# Side-chain replacements in a minibinder against enoyl-CoA hydratase

The target was enoyl-CoA hydratase from Bacillales.

Target sequence: MNHFKFIKFKIEEKVAFLTLNRPPVNILNIEMMNEISEALMSIRKREDLHALVIQAEGKAFSAGAAVEDHMGDKAEPMLHAFHKMFHLLVEIPCPTVAVVEGAALGGGCELAVFCDIVYATERAKFGQPEINLGLFPPVSVAVFPWLTGFNRTMELLLTGETIDAQKACEWGLVNRIVSHEESEAAVEQLLNNLRSKSALALSLTRKAVREAMASSFSASIGKVEQIYFRDLLPSEDAQEGLHSFVEKREPVWKNS

Starting binder sequence: GTQEMKEFVREVDQAVREFIAVMYILNGDKPKAEWDRLSKELLKVADEIEPLVKELKARGVSADDPKDVELIEELERKFKELSEVIDEFVA

This is the structural model for those sequences.
């Protein structure tokens, strides 16, 4: 199962490992998103997995989706491909674990904190900088309020500022901070705990918790997408944000 | 081989644009002096890569052409430099 160009994927000892591998900073393009979805599809009906680990090669977890893919006729296919990964992550029949040892930005942050359990090292950073392009991150809009609360969500999404691992943990986006040296051992301890449980009980517990959330991804993402494509992306400022970026200049906002 | 070289050129071309994107999106995330240093370094190496990519695309790269191989090796060295800068930038 290693025909992938931009990820590594393997199953060992009841755990699936999905490793982001588009050097150097794991920027997600549509082809990579499709590879992630293919790997997720391959395990969506497994009844014997005790965890899915999402991790990364290199110093960054992921710097997010390619900005070029937000432009023109690529925008809708990109968002469809990106959100398909999250629909599949909801359906995965085991706990999901993100291991974040570097920057997780934009879509990379969304991918990391969407997991059920998030372990990070001190080098991790988290942020949603899409506002700097005149955009917003639809997955984070849908899920951050129940992860970290309304006010922290608004600060993260409206300022676009990154937070370090300590603050991300304090704000409920990260379960545990481990030293880089101890990361492998700490993750293995978590996985051994999960391996010791009933796979069915893990799957149903996860499903029940996600269905019980008042503002679930599945319940809200469609309305968020309507705001994005109908109101935001066609606006003068979103187009200015994207074009100013390509032209290597500061944006001139008109507030329309 | 030839196909691998052609794909490398396309990947580098796309990666340069993506790395510059990350730099501009993260403006303000680092202290100004550090941001200024890293951004200047990233843009400098990107400017050195752009003519190599343009020349290689125009030549229609062949693994049998020693000039094309030499240009690919230079591109590899420059791309490694760029990758190291972006790693530091997002660290």

All structures and effects on binding described here were predicted by a model rather than measured in a laboratory.

## Round 1: E18L

Leucine replaced E18 in the binder's first helix. The starting design, the initial reference, had no reliable placement on the target, so E18 had no assignable contacts. Predicted binding was weaker. The variant could not be placed either, leaving the cause unclear.

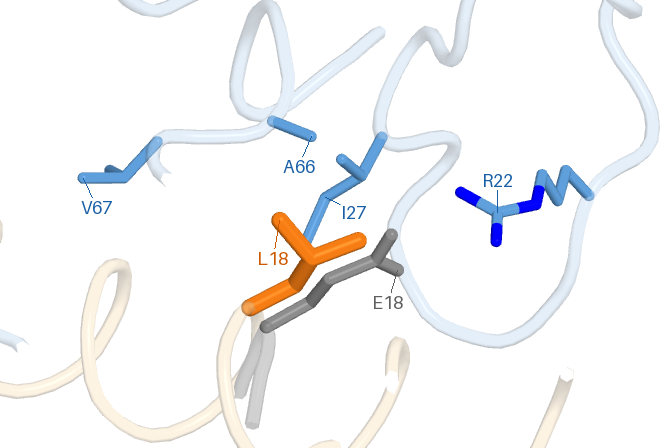
E18L, with the old side chain in gray, the new one in orange and target residues R22, I27, A66 and V67 in blue. Dashes in these pictures mark polar contacts in a single prediction; the text follows the consensus of the predictions, so the two can differ.

## Round 2: E18F, A21I and A91W

Larger hydrophobic residues replaced the binder's E18 and A21 in the first helix and A91 at the chain's end, none with known partners. The combination ranked lower. Its position remained uncertain, and no single replacement could be blamed.

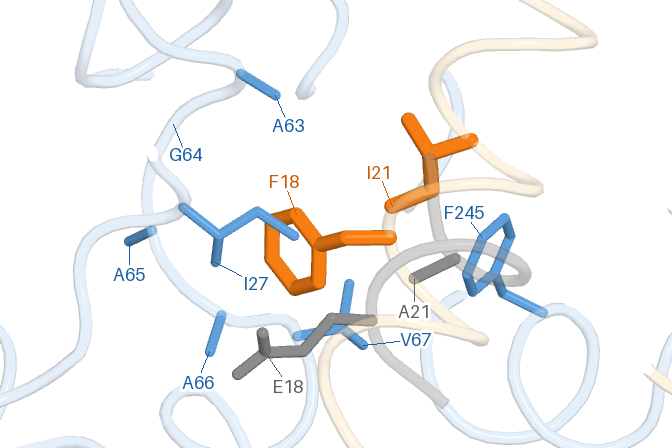
E18F and A21I, with target residues including I27, A63, A66, V67 and F245.

## Round 3: D29N

The binder's loop residue D29, also without assignable contacts, became its neutral counterpart, asparagine. The ranking was about the same. No dependable binding mode emerged, and the starting design remained the reference.

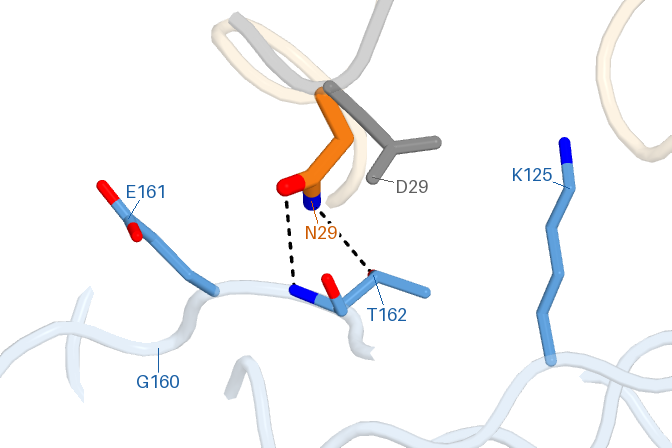
D29N, with target residues K125, G160, E161 and T162.

## Round 4: A15Q

Glutamine replaced A15 in the binder's first helix, whose contacts were likewise undefined. Predicted binding was far stronger, and this variant became the reference.

The binder now had a confident placement, with Q15 resting against target R22 and hydrogen bonding to the backbone of target P23. Glutamine's reach and hydrogen-bond donor, both absent from alanine, probably anchored the helix to this target loop.

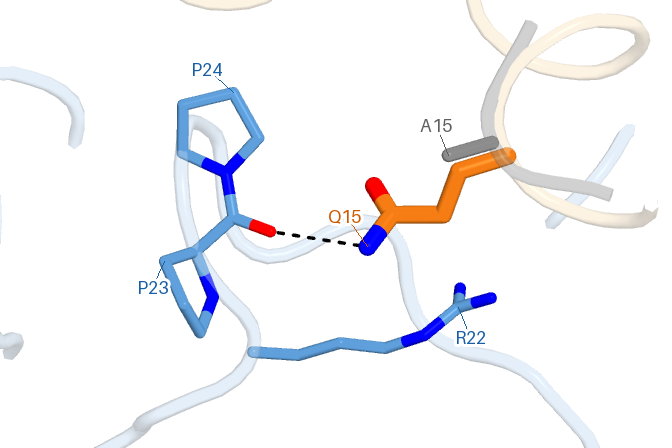
A15Q, with target residues R22, P23 and P24.

## Round 5: Q15D

The binder's Q15, which contacted target R22 and P23, became aspartate. The variant ranked far lower and could no longer be placed reliably. Although an acid might seem suited to a nearby arginine, aspartate is shorter and cannot donate a hydrogen bond to a backbone carbonyl, which probably undid the anchor.

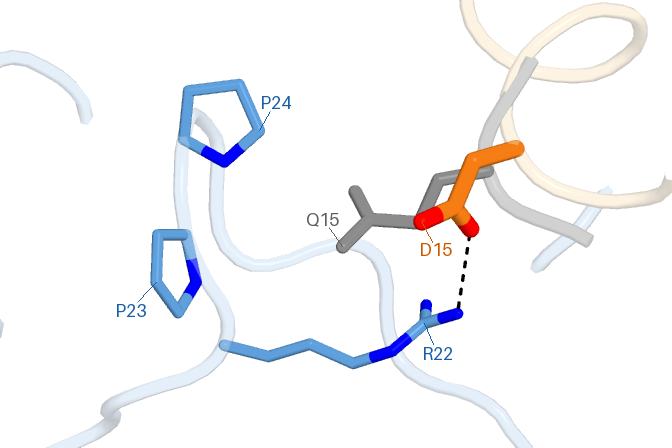
Q15D, with target residues R22, P23 and P24.

## Round 6: D87L

Leucine replaced D87 in the binder's third helix, where the acid only grazed target P24, V25 and K59. The result was a better predicted binder and became the reference.

L87 packed against target P24 and V25, while binder V90 shifted from target V25 to A103. A nonpolar side chain likely suited this hydrophobic patch better than a charge that is costly to remove from water.

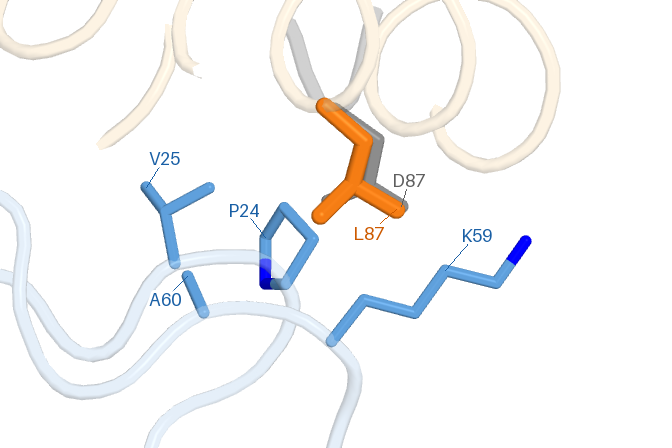
D87L, with target residues P24, V25, K59 and A60.

## Round 7: Q15N

Asparagine shortened the binder's Q15, the partner of target R22 and P23, by one carbon. This was predicted to be severely damaging.

N15 hardly reached either residue and lacked the backbone hydrogen bond. New contacts from binder I20 and Y24 to target K248 did not compensate, suggesting that the amide needed glutamine's length.

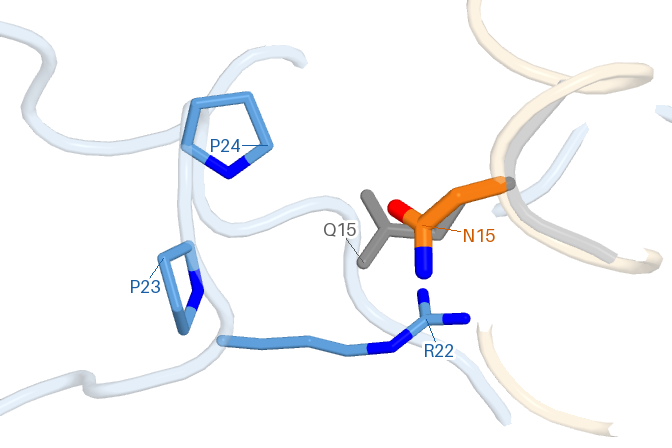
Q15N, with target residues R22, P23 and P24.

## Round 8: Q14N, L26F and I86E

Three binder positions changed together. In the first helix, Q14 had brushed target R22 and N29, and L26 had lain against target L105 and P129; in the third, I86 had covered target P24 and V25. Predicted binding was much weaker.

N14 scarcely met target R22, F26 traded target P129 for T162, and E86 kept only target P24. Binder Q15, F19 and L87 also lost packing, although V22 reached target A63. A charge on the hydrophobic patch may have contributed, but the replacements were not tested separately.

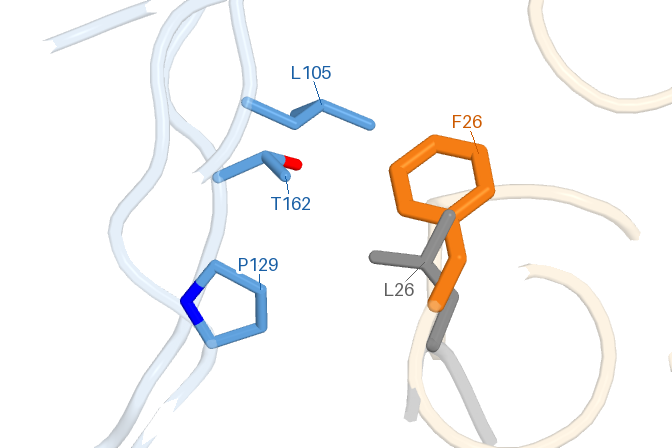
L26F, with target residues L105, P129 and T162.

## Round 9: E18V

Valine replaced the binder's E18, which in the reference formed a salt bridge with target R22 and leaned on target I27 and A66. The variant was predicted to bind far worse.

V18 retained both packing partners but not the salt bridge. Binder F19 and I86 lost some packing, while Q14, I20 and Y24 gained contacts. Losing the charge pair was a plausible cause, perhaps compounded by valine's low helix propensity.

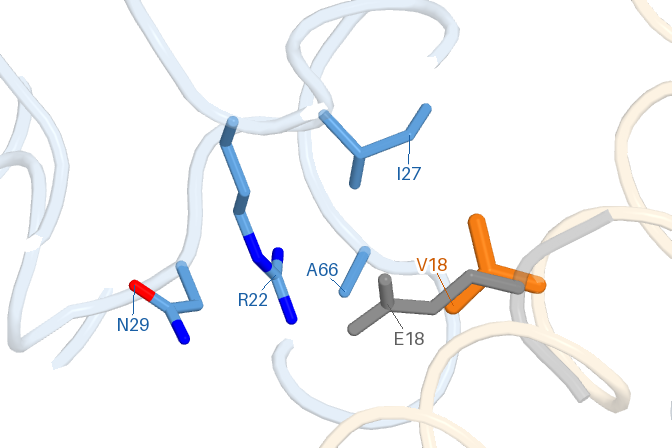
E18V, with target residues R22, I27, N29 and A66.

## Round 10: Q15K

Lysine took the place of the binder's Q15, beside target R22 and bonded to the P23 backbone. This gave a poorer predicted binder.

K15 preserved both interactions but brought a positive charge close to target R22, and binder I86 lost touch with target P24. Repulsion probably offset some of the benefit of a long hydrogen-bond donor.

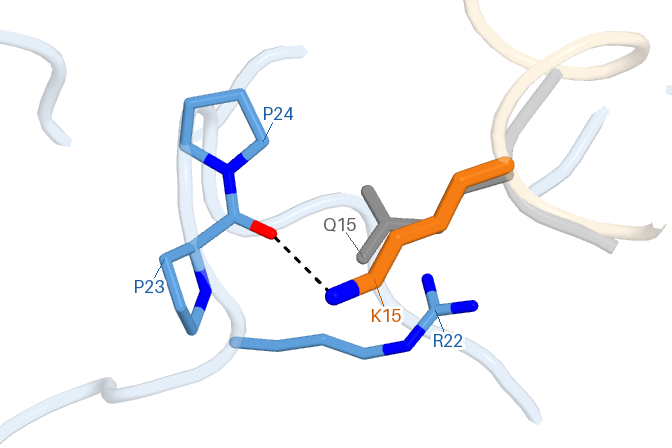
Q15K, with target residues R22, P23 and P24.

## Round 11: Q14E, I25Q and F89L

Before these replacements, binder Q14 only skimmed target R22 and N29. Binder I25, also in the first helix, lay against target P129 and L133 and made a backbone hydrogen bond to N132, while F89 in the third helix had no consistent partner. The combination ranked higher and became the reference.

E14 formed a salt bridge with target R22, Q25 kept isoleucine's contacts, and L89 lightly touched target K125. Binder V22 gained contact with target A63, and Y24 and L43 with target K248, while I86 left target P24. The added charge pair may have helped, though its contribution was not isolated.

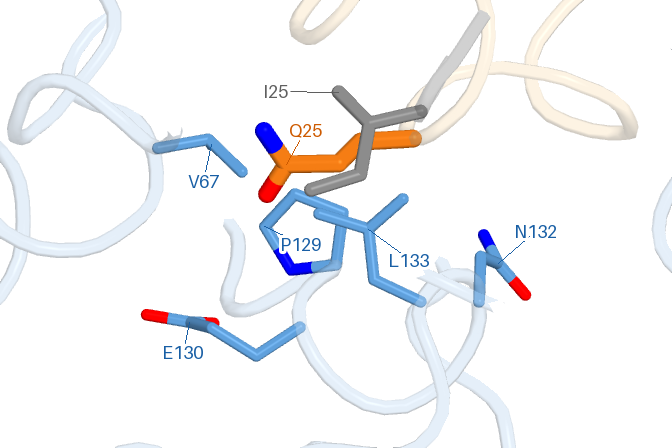
I25Q, with target residues V67, P129, E130, N132 and L133.

## Round 12: F19Y

Tyrosine added a hydroxyl to F19, which projected from the binder's first helix onto target P24, V25 and I27. Predicted binding was weaker. Y19 had the same partners, so the contacts did not explain the decline; the hydroxyl may have been unfavorable in these nonpolar surroundings.

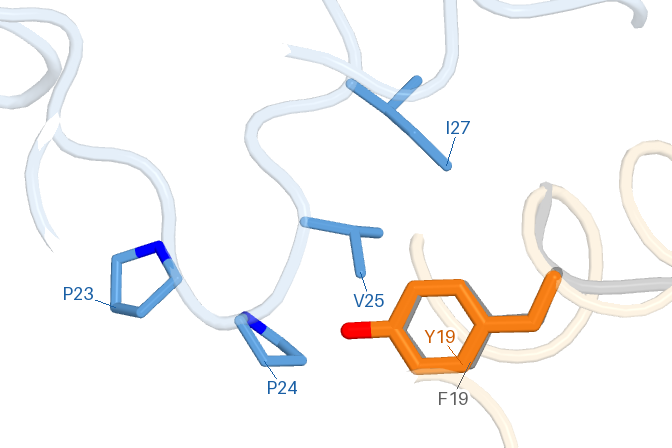
F19Y, with target residues P23, P24, V25 and I27.

## Round 13: V90E

Glutamate replaced V90 in the binder's third helix, where valine nestled against target A103 and L105 and made a backbone hydrogen bond to K125. The replacement was predicted to be highly damaging.

E90 contacted target V25 and A103 but lost L105 and the hydrogen bond. Binder D29 and L43 also lost packing against target T162 and K248, respectively. The hydrophobic surface probably accommodated a carboxylate poorly.

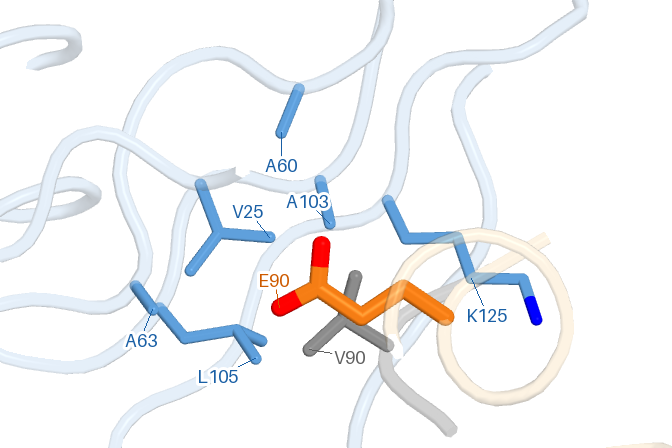
V90E, with target residues including V25, A103, L105 and K125.

## Round 14: I20M, S83E and I86V

These replacements involved binder I20 in the first helix, marginally in contact with target F245 and K248, and S83 and I86 in the third, which rested on target P24 and V25, respectively. The variant ranked far below the reference.

M20 packed against target K248, and E83 and V86 kept their predecessors' partners. However, binder E11, F19 and V22 lost packing with target F6, V25 and A63, respectively. The first helix may have shifted, but no individual replacement could be held responsible.

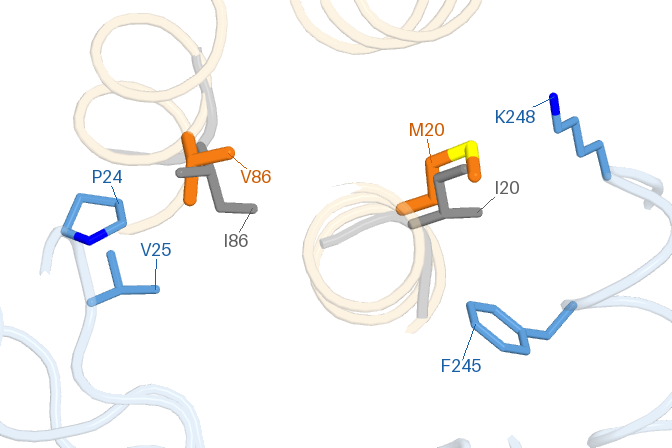
I86V and I20M, with target residues P24, V25, F245 and K248.

## The design with Q14E, A15Q, I25Q, D87L and F89L

The reference from round 11 was the best overall, ranking far above the start with a confidently predicted interface.

Final binder sequence: GTQEMKEFVREVDEQVREFIAVMYQLNGDKPKAEWDRLSKELLKVADEIEPLVKELKARGVSADDPKDVELIEELERKFKELSEVILELVA

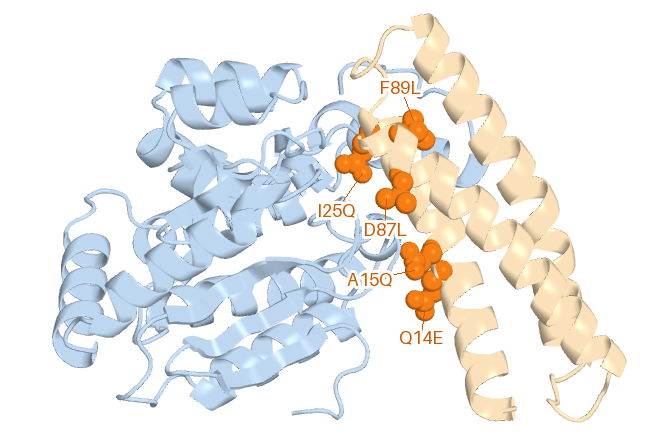
The whole final complex, with the target in pale blue, the binder in pale orange and side chains that differ from the start as orange spheres.

## What the predictions favored

The clearest preference was for glutamine at binder position 15, a neutral donor long enough to reach the target's P23 backbone. Acids at binder positions 11, 14 and 18 paired with target R22, with the most direct support for E18.

The predictions also favored nonpolar side chains on the target's hydrophobic surfaces: binder F19 and L87 on target P24 and V25, and binder V90 on target A103 and L105. Binder Y24, D47 and E50 engaged target K248 in the model but were never varied.

The choices to avoid were short or positively charged residues at binder position 15, hydrophobic substitutes for E18, a hydroxyl on F19, and acids at positions 87 and 90.